# Fitting a nanobody to a Pseudonocardia helix-turn-helix regulator

The starting design is a 113-residue nanobody, a single antibody domain with three binding loops called CDR1, CDR2 and CDR3. Its target is a helix-turn-helix transcriptional regulator from Pseudonocardia, possibly just one domain of that protein. At the outset, modelling cannot say with confidence where the nanobody sits on it.

Target sequence: MGRPDGVAHDGCPIARTSALLRDSWTVLVVRDLGDGLHRFDDLVAHLGISRTVLAGRLAELVAVGAVERVDYREPGSRRRQEYHLTAAGEELGPVLAAMGTWGRRHLPRALPRTGRARRLPSAPRTG

Starting nanobody: QVQLQESGGGLVQPGGSLRLSCAASGTPFGPFRVGWYRQAPGKERELVASISGRGSIKYAESVEGRFTISRDNVKNTLYLQMNSLKPEDTAMYYCRDAWTGSWGQGTQVTVSS

Predicted starting complex, target first:
Amino acid sequence: MGRPDGVAHDGCPIARTSALLRDSWTVLVVRDLGDGLHRFDDLVAHLGISRTVLAGRLAELVAVGAVERVDYREPGSRRRQEYHLTAAGEELGPVLAAMGTWGRRHLPRALPRTGRARRLPSAPRTG
Amino acid sequence: QVQLQESGGGLVQPGGSLRLSCAASGTPFGPFRVGWYRQAPGKERELVASISGRGSIKYAESVEGRFTISRDNVKNTLYLQMNSLKPEDTAMYYCRDAWTGSWGQGTQVTVSS
């Protein structure tokens, strides 16, 4: 798959980071991983994200080295996977915190008719 | 902007106890882990203990069983109860909010043999 922006000079670190973080589901997945939610099913339940969408977001985070996958299995159970932020992934915390601080100060809170302002149309619950 | 203020350090004899506190002001602790780190002179800063907002706790092997981390979300305060202190626990102790990357200014713990 090609680069999302098609920019010939992807040497700009902000542009590269923005491409990773442009999807609101990616941001929320990183937040929840940092808060200690590591099992796929727990992330699905907490975020209300479809399994297909979550799998894609986790794969992207793994590919860039922000998340690592650890396989987990219990006797007589289906295989389970845990996902953990790497050291590089944990460094996304301050990035997201700064975004939140700026948004809190400068973006008026809108009252959506059905929910919180952070819910975005590109991340439907059922996919 | 989060501001972190540690307190509770001091001079104590081996085998003694101290309780460190870290108060968060400005904004509450974030959704990532909050924790205590320490740095002895000439050494790298190392993790001592951390706790997530959901209560998951990690300890450095050298302090497990002796130190207890806890968090009071109402007071926005992080604690470290340090028991059975040893001279090797001597260090500057720092509070960190992983969400913001913020550090406190530190509180000195000295265990004099």
């Amino acid at each position: 798959m090609g680069r999302p922006d098609g920019v010939a000079h992807d040497g700009c670190p902000i542009a590269r980071t923005s491409a990773l973080l442009r999807d609101s589901w990616t941001v929320l997945v990183v937040r929840d991983l940092g808060d200690g939610l590591h099992r796929f099913d727990d992330l699905v339940a907490h975020l209300g994200i479809s399994r297909t969408v979550l799998a894609g977001r986790l794969a992207e985070l793994v590919a860039v080295g922000a998340v690592e996958r650890v396989d987990y299995r219990e006797p007589g159970s289906r295989r389970r996977q845990e996902y953990h932020l790497t050291a590089a992934g944990e460094e996304l915390g301050p990035v997201l915190a700064a975004m939140g601080t700026w948004g809190r100060r400068h973006l008026p809170r809108a009252l959506p008719r059905t929910g919180r302002a952070r819910r975005l149309p590109s991340a439907p619950r059922t996919g | 902007q989060v501001q972190l203020q540690e307190s509770g350090g001091g001079l104590v004899q081996p085998g003694g106890s101290l309780r460190l506190s870290c108060a968060a002001s400005g904004t509450p602790f974030g959704p990532f882990r909050v924790g205590w780190y320490r740095q002895a002179p000439g050494k790298e800063r190392e993790l001592v203990a951390s706790i997530s907002g959901r209560g998951s706790i990690k300890y450095a092997e050298s302090v497990e069983g002796r130190f207890t981390i806890s968090r009071d979300n109402v007071k926005n305060t992080l604690y470290l109860q340090m028991n059975s202190l040893k001279p090797e626990d001597t260090a500057m102790y720092y509070c960190r909010d992983a969400w913001t990357g913020s550090w406190g200014q530190g509180t000195q713990v000295t265990v004099s043999s």

The structures, and every verdict on whether binding rises, falls or holds, come from computation rather than measurement. Residues are numbered sequentially along each chain, without an antibody numbering scheme. All mutations are in the nanobody, and each mutant is compared with the parent sequence, meaning the best design up to that point.

## Side chains across the three loops

Problem: Does the I57T/W99F mutant bind more tightly or more loosely than the parent sequence?

Solution: More loosely, by prediction. Ile57 in CDR2 becomes smaller and polar, while Trp99 in CDR3 takes a smaller ring. Neither design has a reliable pose, so contacts cannot explain the drop.

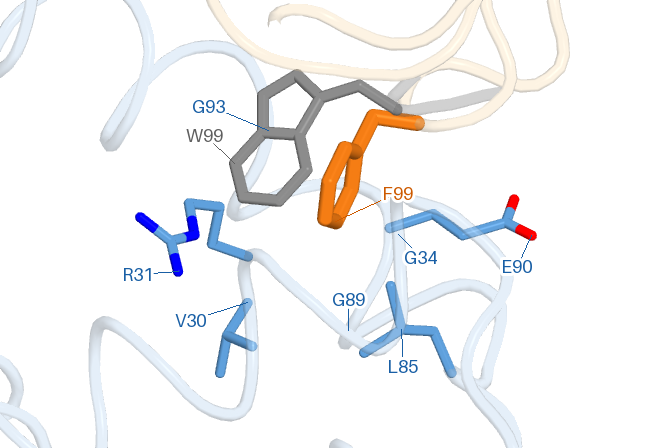
W99F near target Val30, Arg31 and Glu90, with the parent laid onto the mutant's pose; in all close-ups the old side chain is gray, the new one orange and the target's residues blue. Dashes in these pictures mark polar contacts in a single prediction; the description keeps to bonds found in a majority of the models.

Problem: Would you expect T27K/F32Y to destabilise the complex?

Solution: Yes, the model suggests so. CDR1 gains a positive charge at position 27 and a hydroxyl on the ring at 32, but the nanobody's placement stays uncertain.

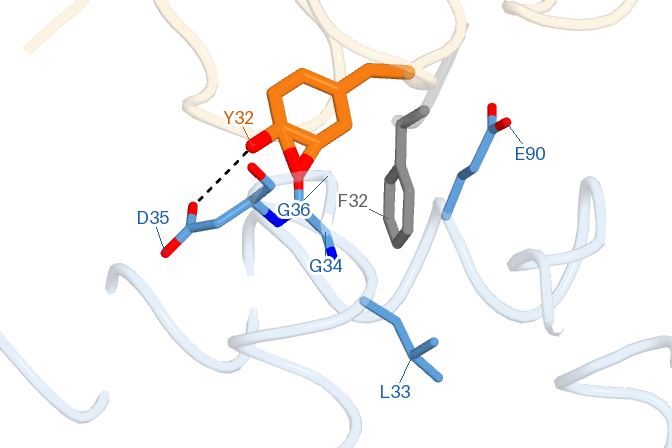
F32Y near target Gly34, Asp35 and Glu90, with the parent laid onto the mutant's pose.

Problem: Weaker or stronger: the nanobody with F32K/G53I?

Solution: Weaker, as computed. A flexible, charged chain replaces the CDR1 ring, and a branched hydrocarbon replaces a CDR2 glycine. No dependable contacts emerge.

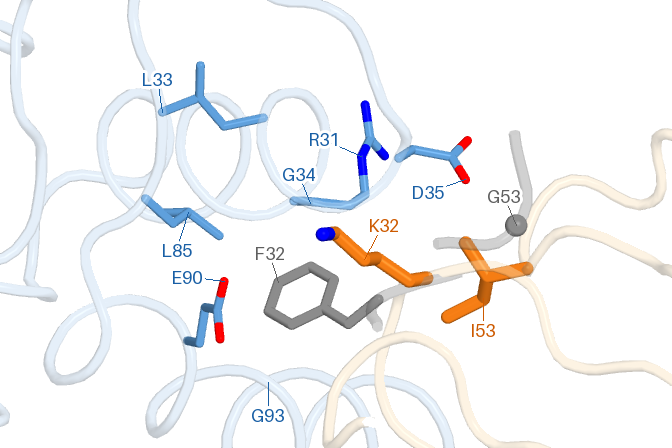
F32K/G53I with target Arg31, Asp35, Leu85 and Glu90.

Problem: Does F32G/R54Y push affinity up or down?

Solution: Predicted affinity goes down. Position 32 loses its side chain altogether, and CDR2 trades a positive charge for an aromatic ring. With the pose unresolved, the cause is unclear.

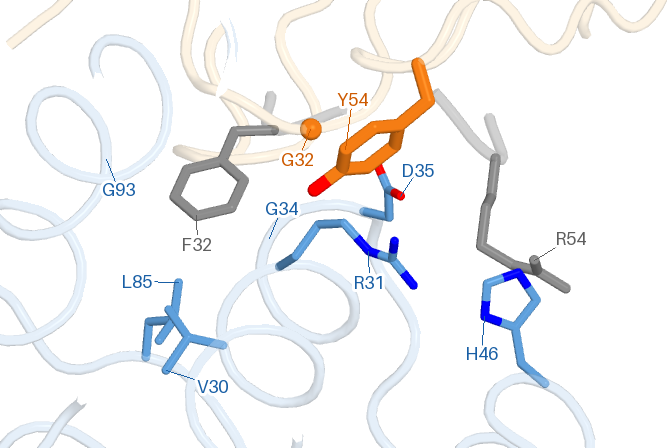
F32G/R54Y with target Val30, Asp35, His46 and Leu85.

Problem: If F32I/G53Y were made, would binding suffer?

Solution: Yes, it is expected to. Position 32 stays hydrophobic but loses its flat ring, while position 53 gains considerable bulk. The nanobody still finds no clear seat.

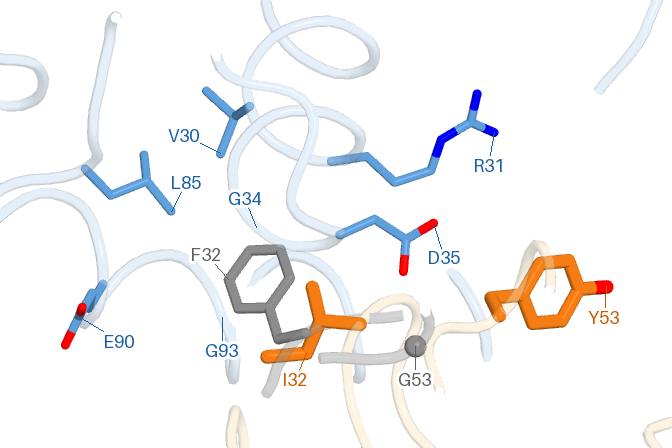
F32I/G53Y with target Val30, Arg31, Asp35 and Leu85.

Problem: Does F32S/G101F make the nanobody bind better?

Solution: No, modelled binding is worse. A phenyl ring leaves CDR1 and another appears in CDR3, without producing an interface we can trust.

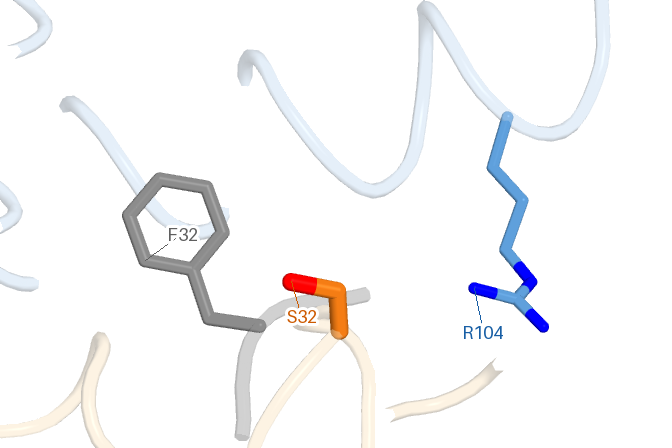
F32S near target Arg104, with the parent laid onto the mutant's pose.

## The CDR3 loop

Problem: Is the grip of W99Y/T100V tighter or looser than that of the parent sequence?

Solution: Looser, the prediction says. Tyrosine keeps position 99 aromatic, and valine resembles threonine with a methyl in place of its hydroxyl. These fairly conservative swaps leave the pose undetermined.

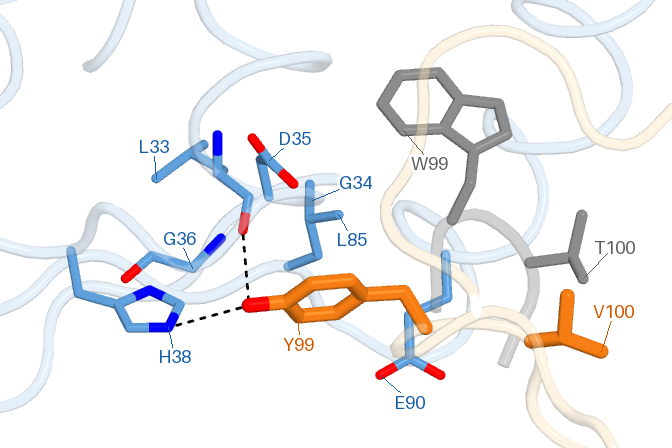
W99Y/T100V near target Asp35, His38 and Glu90, with the parent laid onto the mutant's pose.

Problem: Should T100I/G101T make the complex less stable?

Solution: Yes, computed stability falls. Both new residues branch close to the backbone, which could restrict CDR3, but there are no credible contacts to test that idea against. The starting design remains the parent sequence.

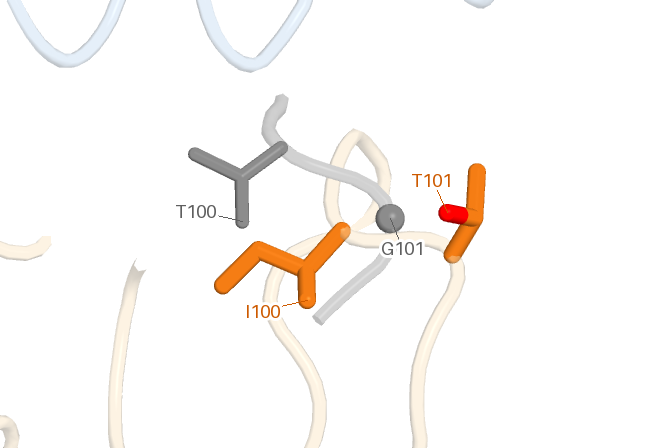
T100I/G101T, with no target residue close enough to be drawn.

## CDR1 and its neighbouring loops

Problem: Stronger or weaker with F32W/S52T?

Solution: Much stronger, by prediction, and this mutant becomes the parent sequence. Where the start had no defined contacts, Trp32 now nestles against target Val30, Arg31 and Gly34 on one helix, Glu90, Leu92, Gly93 and Leu96 on another, and Leu85 on a strand. It also hydrogen bonds to the backbone of target Arg31. In CDR2, Thr52 only brushes target Gly34, Asp35 and Gly36.

Tryptophan offers a broad hydrophobic face plus a ring NH that phenylalanine lacks, and the target's glycines plausibly leave room for it. That makes Trp32 the likelier contributor, although the two mutations are not tested separately.

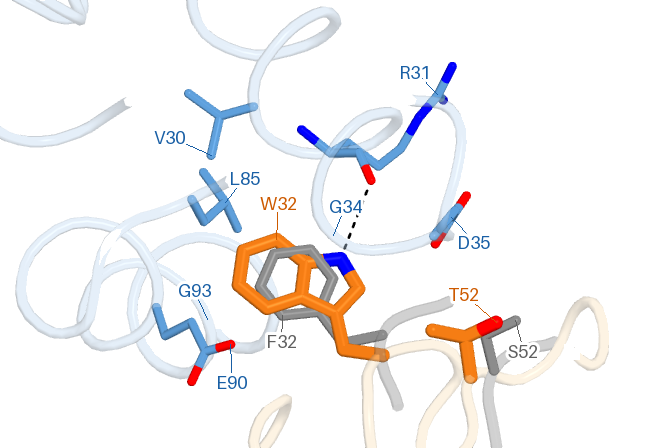
F32W/S52T with target Val30, Arg31, Gly34, Asp35, Leu85, Glu90 and Gly93.

Problem: Which way does P31A/G101P move affinity?

Solution: Sharply down in the model. In the parent sequence, Pro31 grazes target Gly34 and Asp35, and Gly101 grazes target Pro94; the mutant has no reliable pose. Such light contacts hardly account for the loss. Removing one proline and adding another may instead reshape the loops, including the one carrying Trp32.

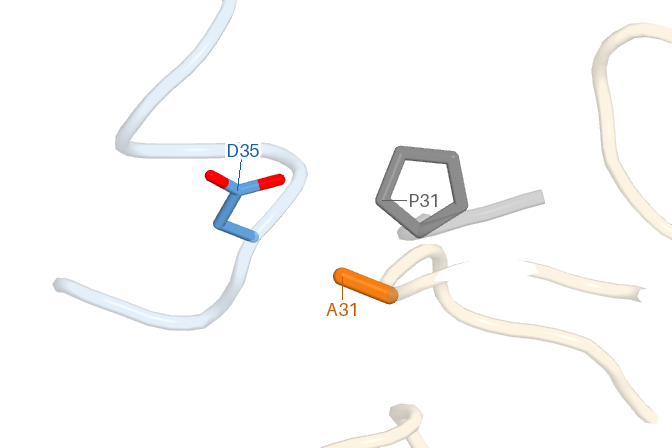
P31A near target Asp35, with the mutant laid onto the parent's pose.

Problem: Would binding suffer under R33N/R54Y?

Solution: Yes, predicted binding suffers badly. The nanobody's Arg33 had formed a salt bridge with target Glu90, while its Arg54 lay against target Asp35 and Leu37 and hydrogen bonded to His46. With both replaced, the pose becomes uncertain. Losing two positive charges beside acidic residues is a plausible cause, though their shares are unknown.

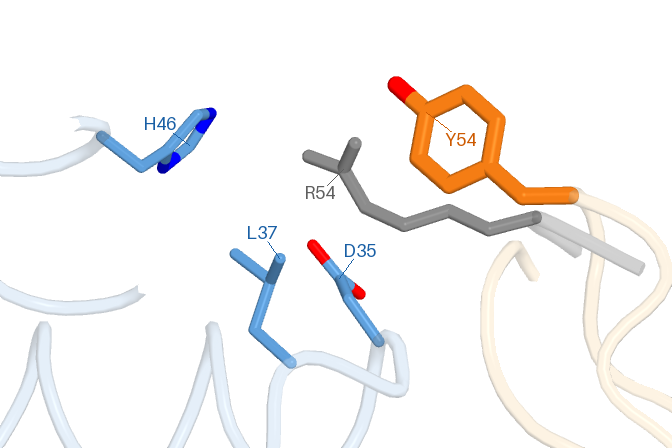
R54Y near target Asp35, Leu37 and His46, with the mutant laid onto the parent's pose.

## CDR2 and the edge of CDR3

Problem: Does T52V/G53R improve binding?

Solution: Yes, computed binding goes up, and both mutations pass into the parent sequence. Val52 packs against target Asp35, which threonine only skimmed. Gly53 had no consistent contact, whereas Arg53 forms a salt bridge with that same aspartate. The nanobody's unchanged Arg54 also gains a salt bridge and a backbone-to-backbone hydrogen bond with it. The benefit seems to come from CDR2 as a whole settling around an acidic residue.

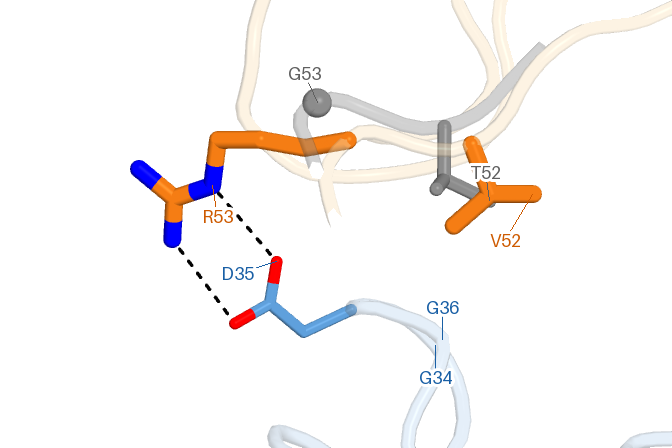
T52V/G53R with target Gly34, Asp35 and Gly36.

Problem: Does R53Y/A98S hold the target more tightly or more loosely than the parent sequence?

Solution: More loosely, as modelled. Neutral Tyr53 makes only glancing contact with target Asp35, and the salt bridges from both Arg53 and Arg54 disappear. In CDR3, Ser98 skims target Glu90, Gly93 and Pro94 just as alanine did. The visible losses are in CDR2, but the serine may carry a cost too.

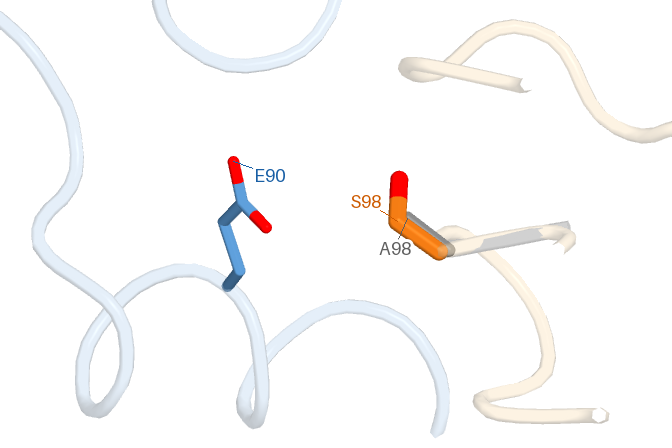
A98S beside target Glu90.

Problem: Would you expect R53G/G101A to destabilise the complex?

Solution: No, predicted stability stays about the same, and the parent sequence is kept. Gly53 merely brushes target Gly34 and Asp35. The Arg53 and Arg54 salt bridges to Asp35 go, as does the packing of Val52. Meanwhile, Ala101 rests against target Pro94, which glycine only grazed. The added methyl may offset the losses, or those CDR2 contacts may matter less than they appear to.

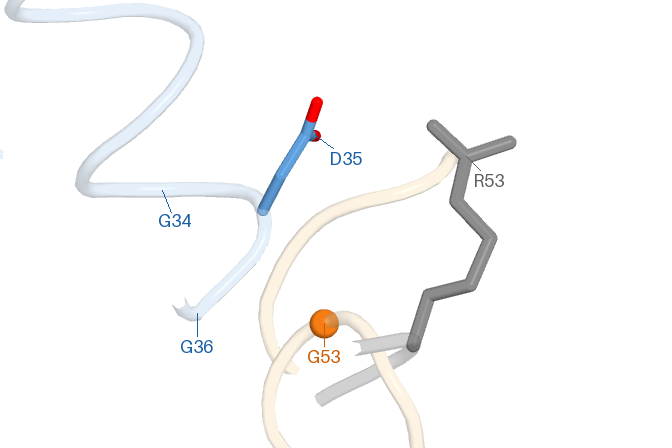
R53G with target Gly34, Asp35 and Gly36.

Problem: Weaker or stronger: the nanobody with V52I/T100N?

Solution: Stronger, the computation says, so this becomes the parent sequence. Ile52 packs against target Asp35 as valine did, and Asn100 touches target Pro94 as lightly as threonine did. Isoleucine's extra carbon might make a snugger fit, but the contacts do not explain the gain.

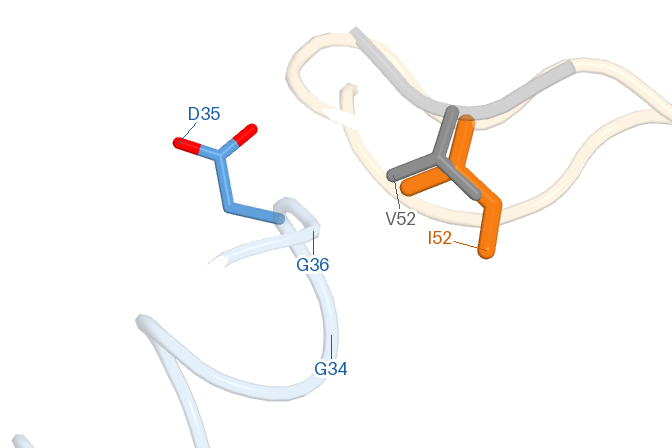
V52I with target Gly34, Asp35 and Gly36.

## The charged and aromatic contacts

Problem: Does R33N/R53G raise or lower affinity?

Solution: It lowers predicted affinity a great deal. Arg33 had packed against target Glu90 and formed a salt bridge with it; the shorter, neutral Asn33 just grazes Glu90 and Gly34. Gly53 gives up the salt bridge to target Asp35. Nearby, Ile52 loses its packing, and Arg54 loses both its salt bridge and its hydrogen bond to target His46. Since R53G was tolerated earlier, suspicion falls on R33N, although the parent and the accompanying mutation differed then.

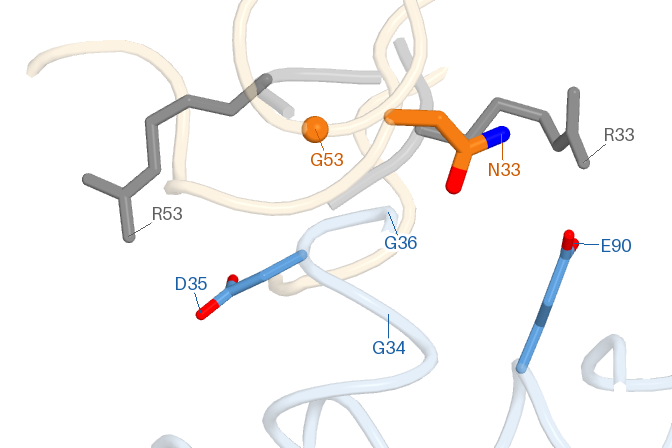
R33N/R53G with target Gly34, Asp35, Gly36 and Glu90.

Problem: If W32L/G101Q were made, would binding suffer?

Solution: Yes, heavily, according to the model. Trp32 had sat between the target's helices and Gly101 had lightly touched target Pro94, but the mutant cannot be placed with confidence. Leucine is hydrophobic, yet it lacks tryptophan's breadth and hydrogen-bonding NH. That fits an anchoring role for Trp32, though the bulkier Gln101 could also interfere.

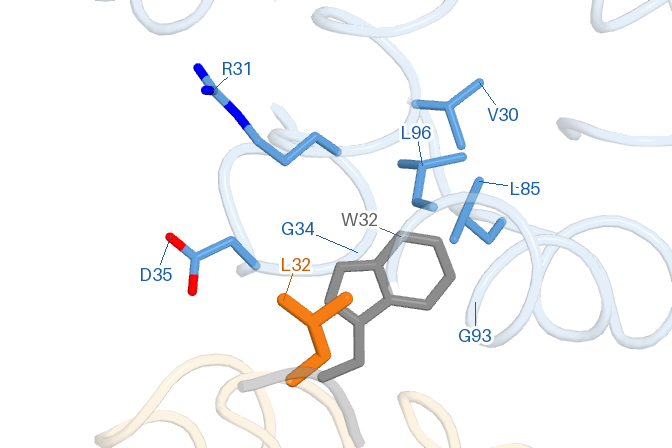
W32L near target Val30, Arg31, Leu85 and Leu96, with the mutant laid onto the parent's pose.

Problem: Does R33Y/R54H make the nanobody bind better?

Solution: No, it is expected to bind far worse. Tyr33 hydrogen bonds to target His38 in place of arginine's salt bridge with Glu90. Arg54 had lain along target Asp35, Gly36 and Leu37, bonding with Asp35 and His46, whereas His54 only skims Asp35 and Arg125. The nanobody's Ile52 and Arg53 also lose their hold on Asp35. These mostly uncharged rings seem poor substitutes for arginine's reach and charge.

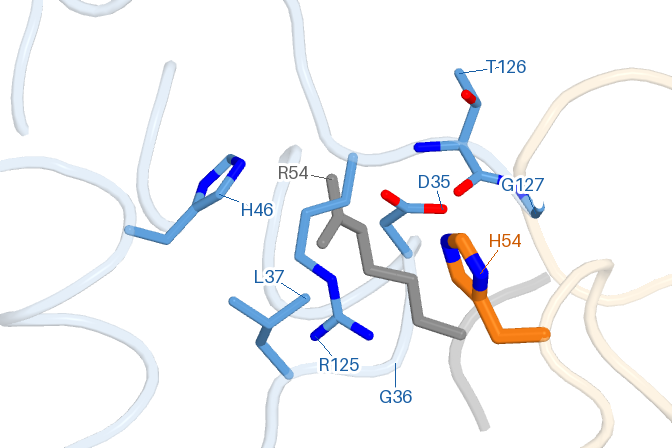
R54H with target Asp35, Leu37, His46 and Arg125.

Problem: Is binding tighter or looser with I52S/W99F?

Solution: Much looser, by prediction. Small, polar Ser52 makes no lasting contact where isoleucine packed against target Asp35. Phe99 keeps tryptophan's contacts with target Leu96 and Ala97 and adds Gly93. Elsewhere, Arg33 lets go of target Glu90, and Arg54 loses its backbone hydrogen bond to Asp35. The spread of losses suggests a shift in how the nanobody sits, which either mutation could cause.

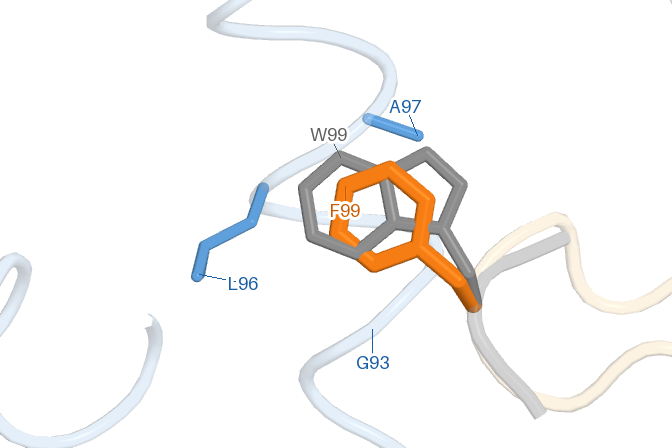
W99F with target Gly93, Leu96 and Ala97.

## The whole interface

The best design is the V52I/T100N mutant, which differs from the start by F32W/S52I/G53R/T100N. It has a confidently modelled interface and is predicted to bind far better than the starting nanobody.

Final nanobody: QVQLQESGGGLVQPGGSLRLSCAASGTPFGPWRVGWYRQAPGKERELVASIIRRGSIKYAESVEGRFTISRDNVKNTLYLQMNSLKPEDTAMYYCRDAWNGSWGQGTQVTVSS

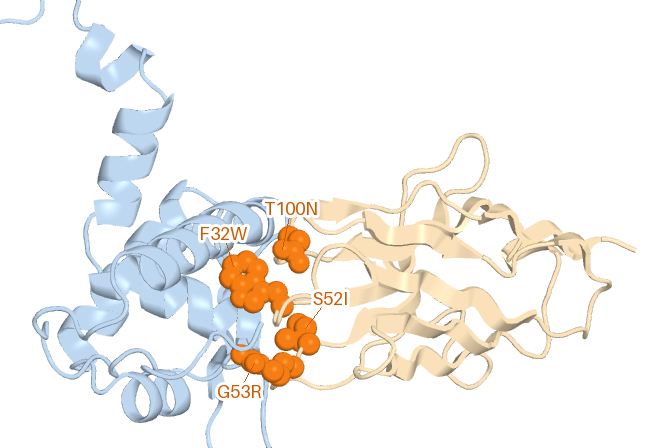
The whole final complex, with the target pale blue, the nanobody pale orange and the side chains that differ from the start as orange spheres.

## What this target wants from a binder

The predictions favor tryptophan at nanobody position 32, filling the largely hydrophobic patch around target Val30, Leu85, Leu92 and Leu96 and hydrogen bonding to the backbone of Arg31. Mutants that put tyrosine, leucine, isoleucine, lysine, serine or glycine there all lack a reliable pose, though each carries a second mutation. The nanobody's Trp99 extends the hydrophobic contact to target Leu96 and Ala97.

They also favor long, positive side chains facing two acidic residues. Target Glu90 takes salt bridges from the nanobody's Arg33 and Arg96, with Ala98 packed alongside. Target Asp35 is met by a branched hydrophobic residue at position 52, isoleucine in the best design, and by Arg53 and Arg54, the latter also reaching target Leu37 and His46. Arg53 looks the most negotiable, since one mutant does without it at little predicted cost.

The changes to avoid, on these predictions, are shrinking Trp32, replacing Arg33 or Arg54 with neutral residues, pairing serine at 52 with phenylalanine at 99, and removing Pro31 while adding proline at 101. Because every mutant changes two residues, the evidence supports this overall arrangement more firmly than any single substitution.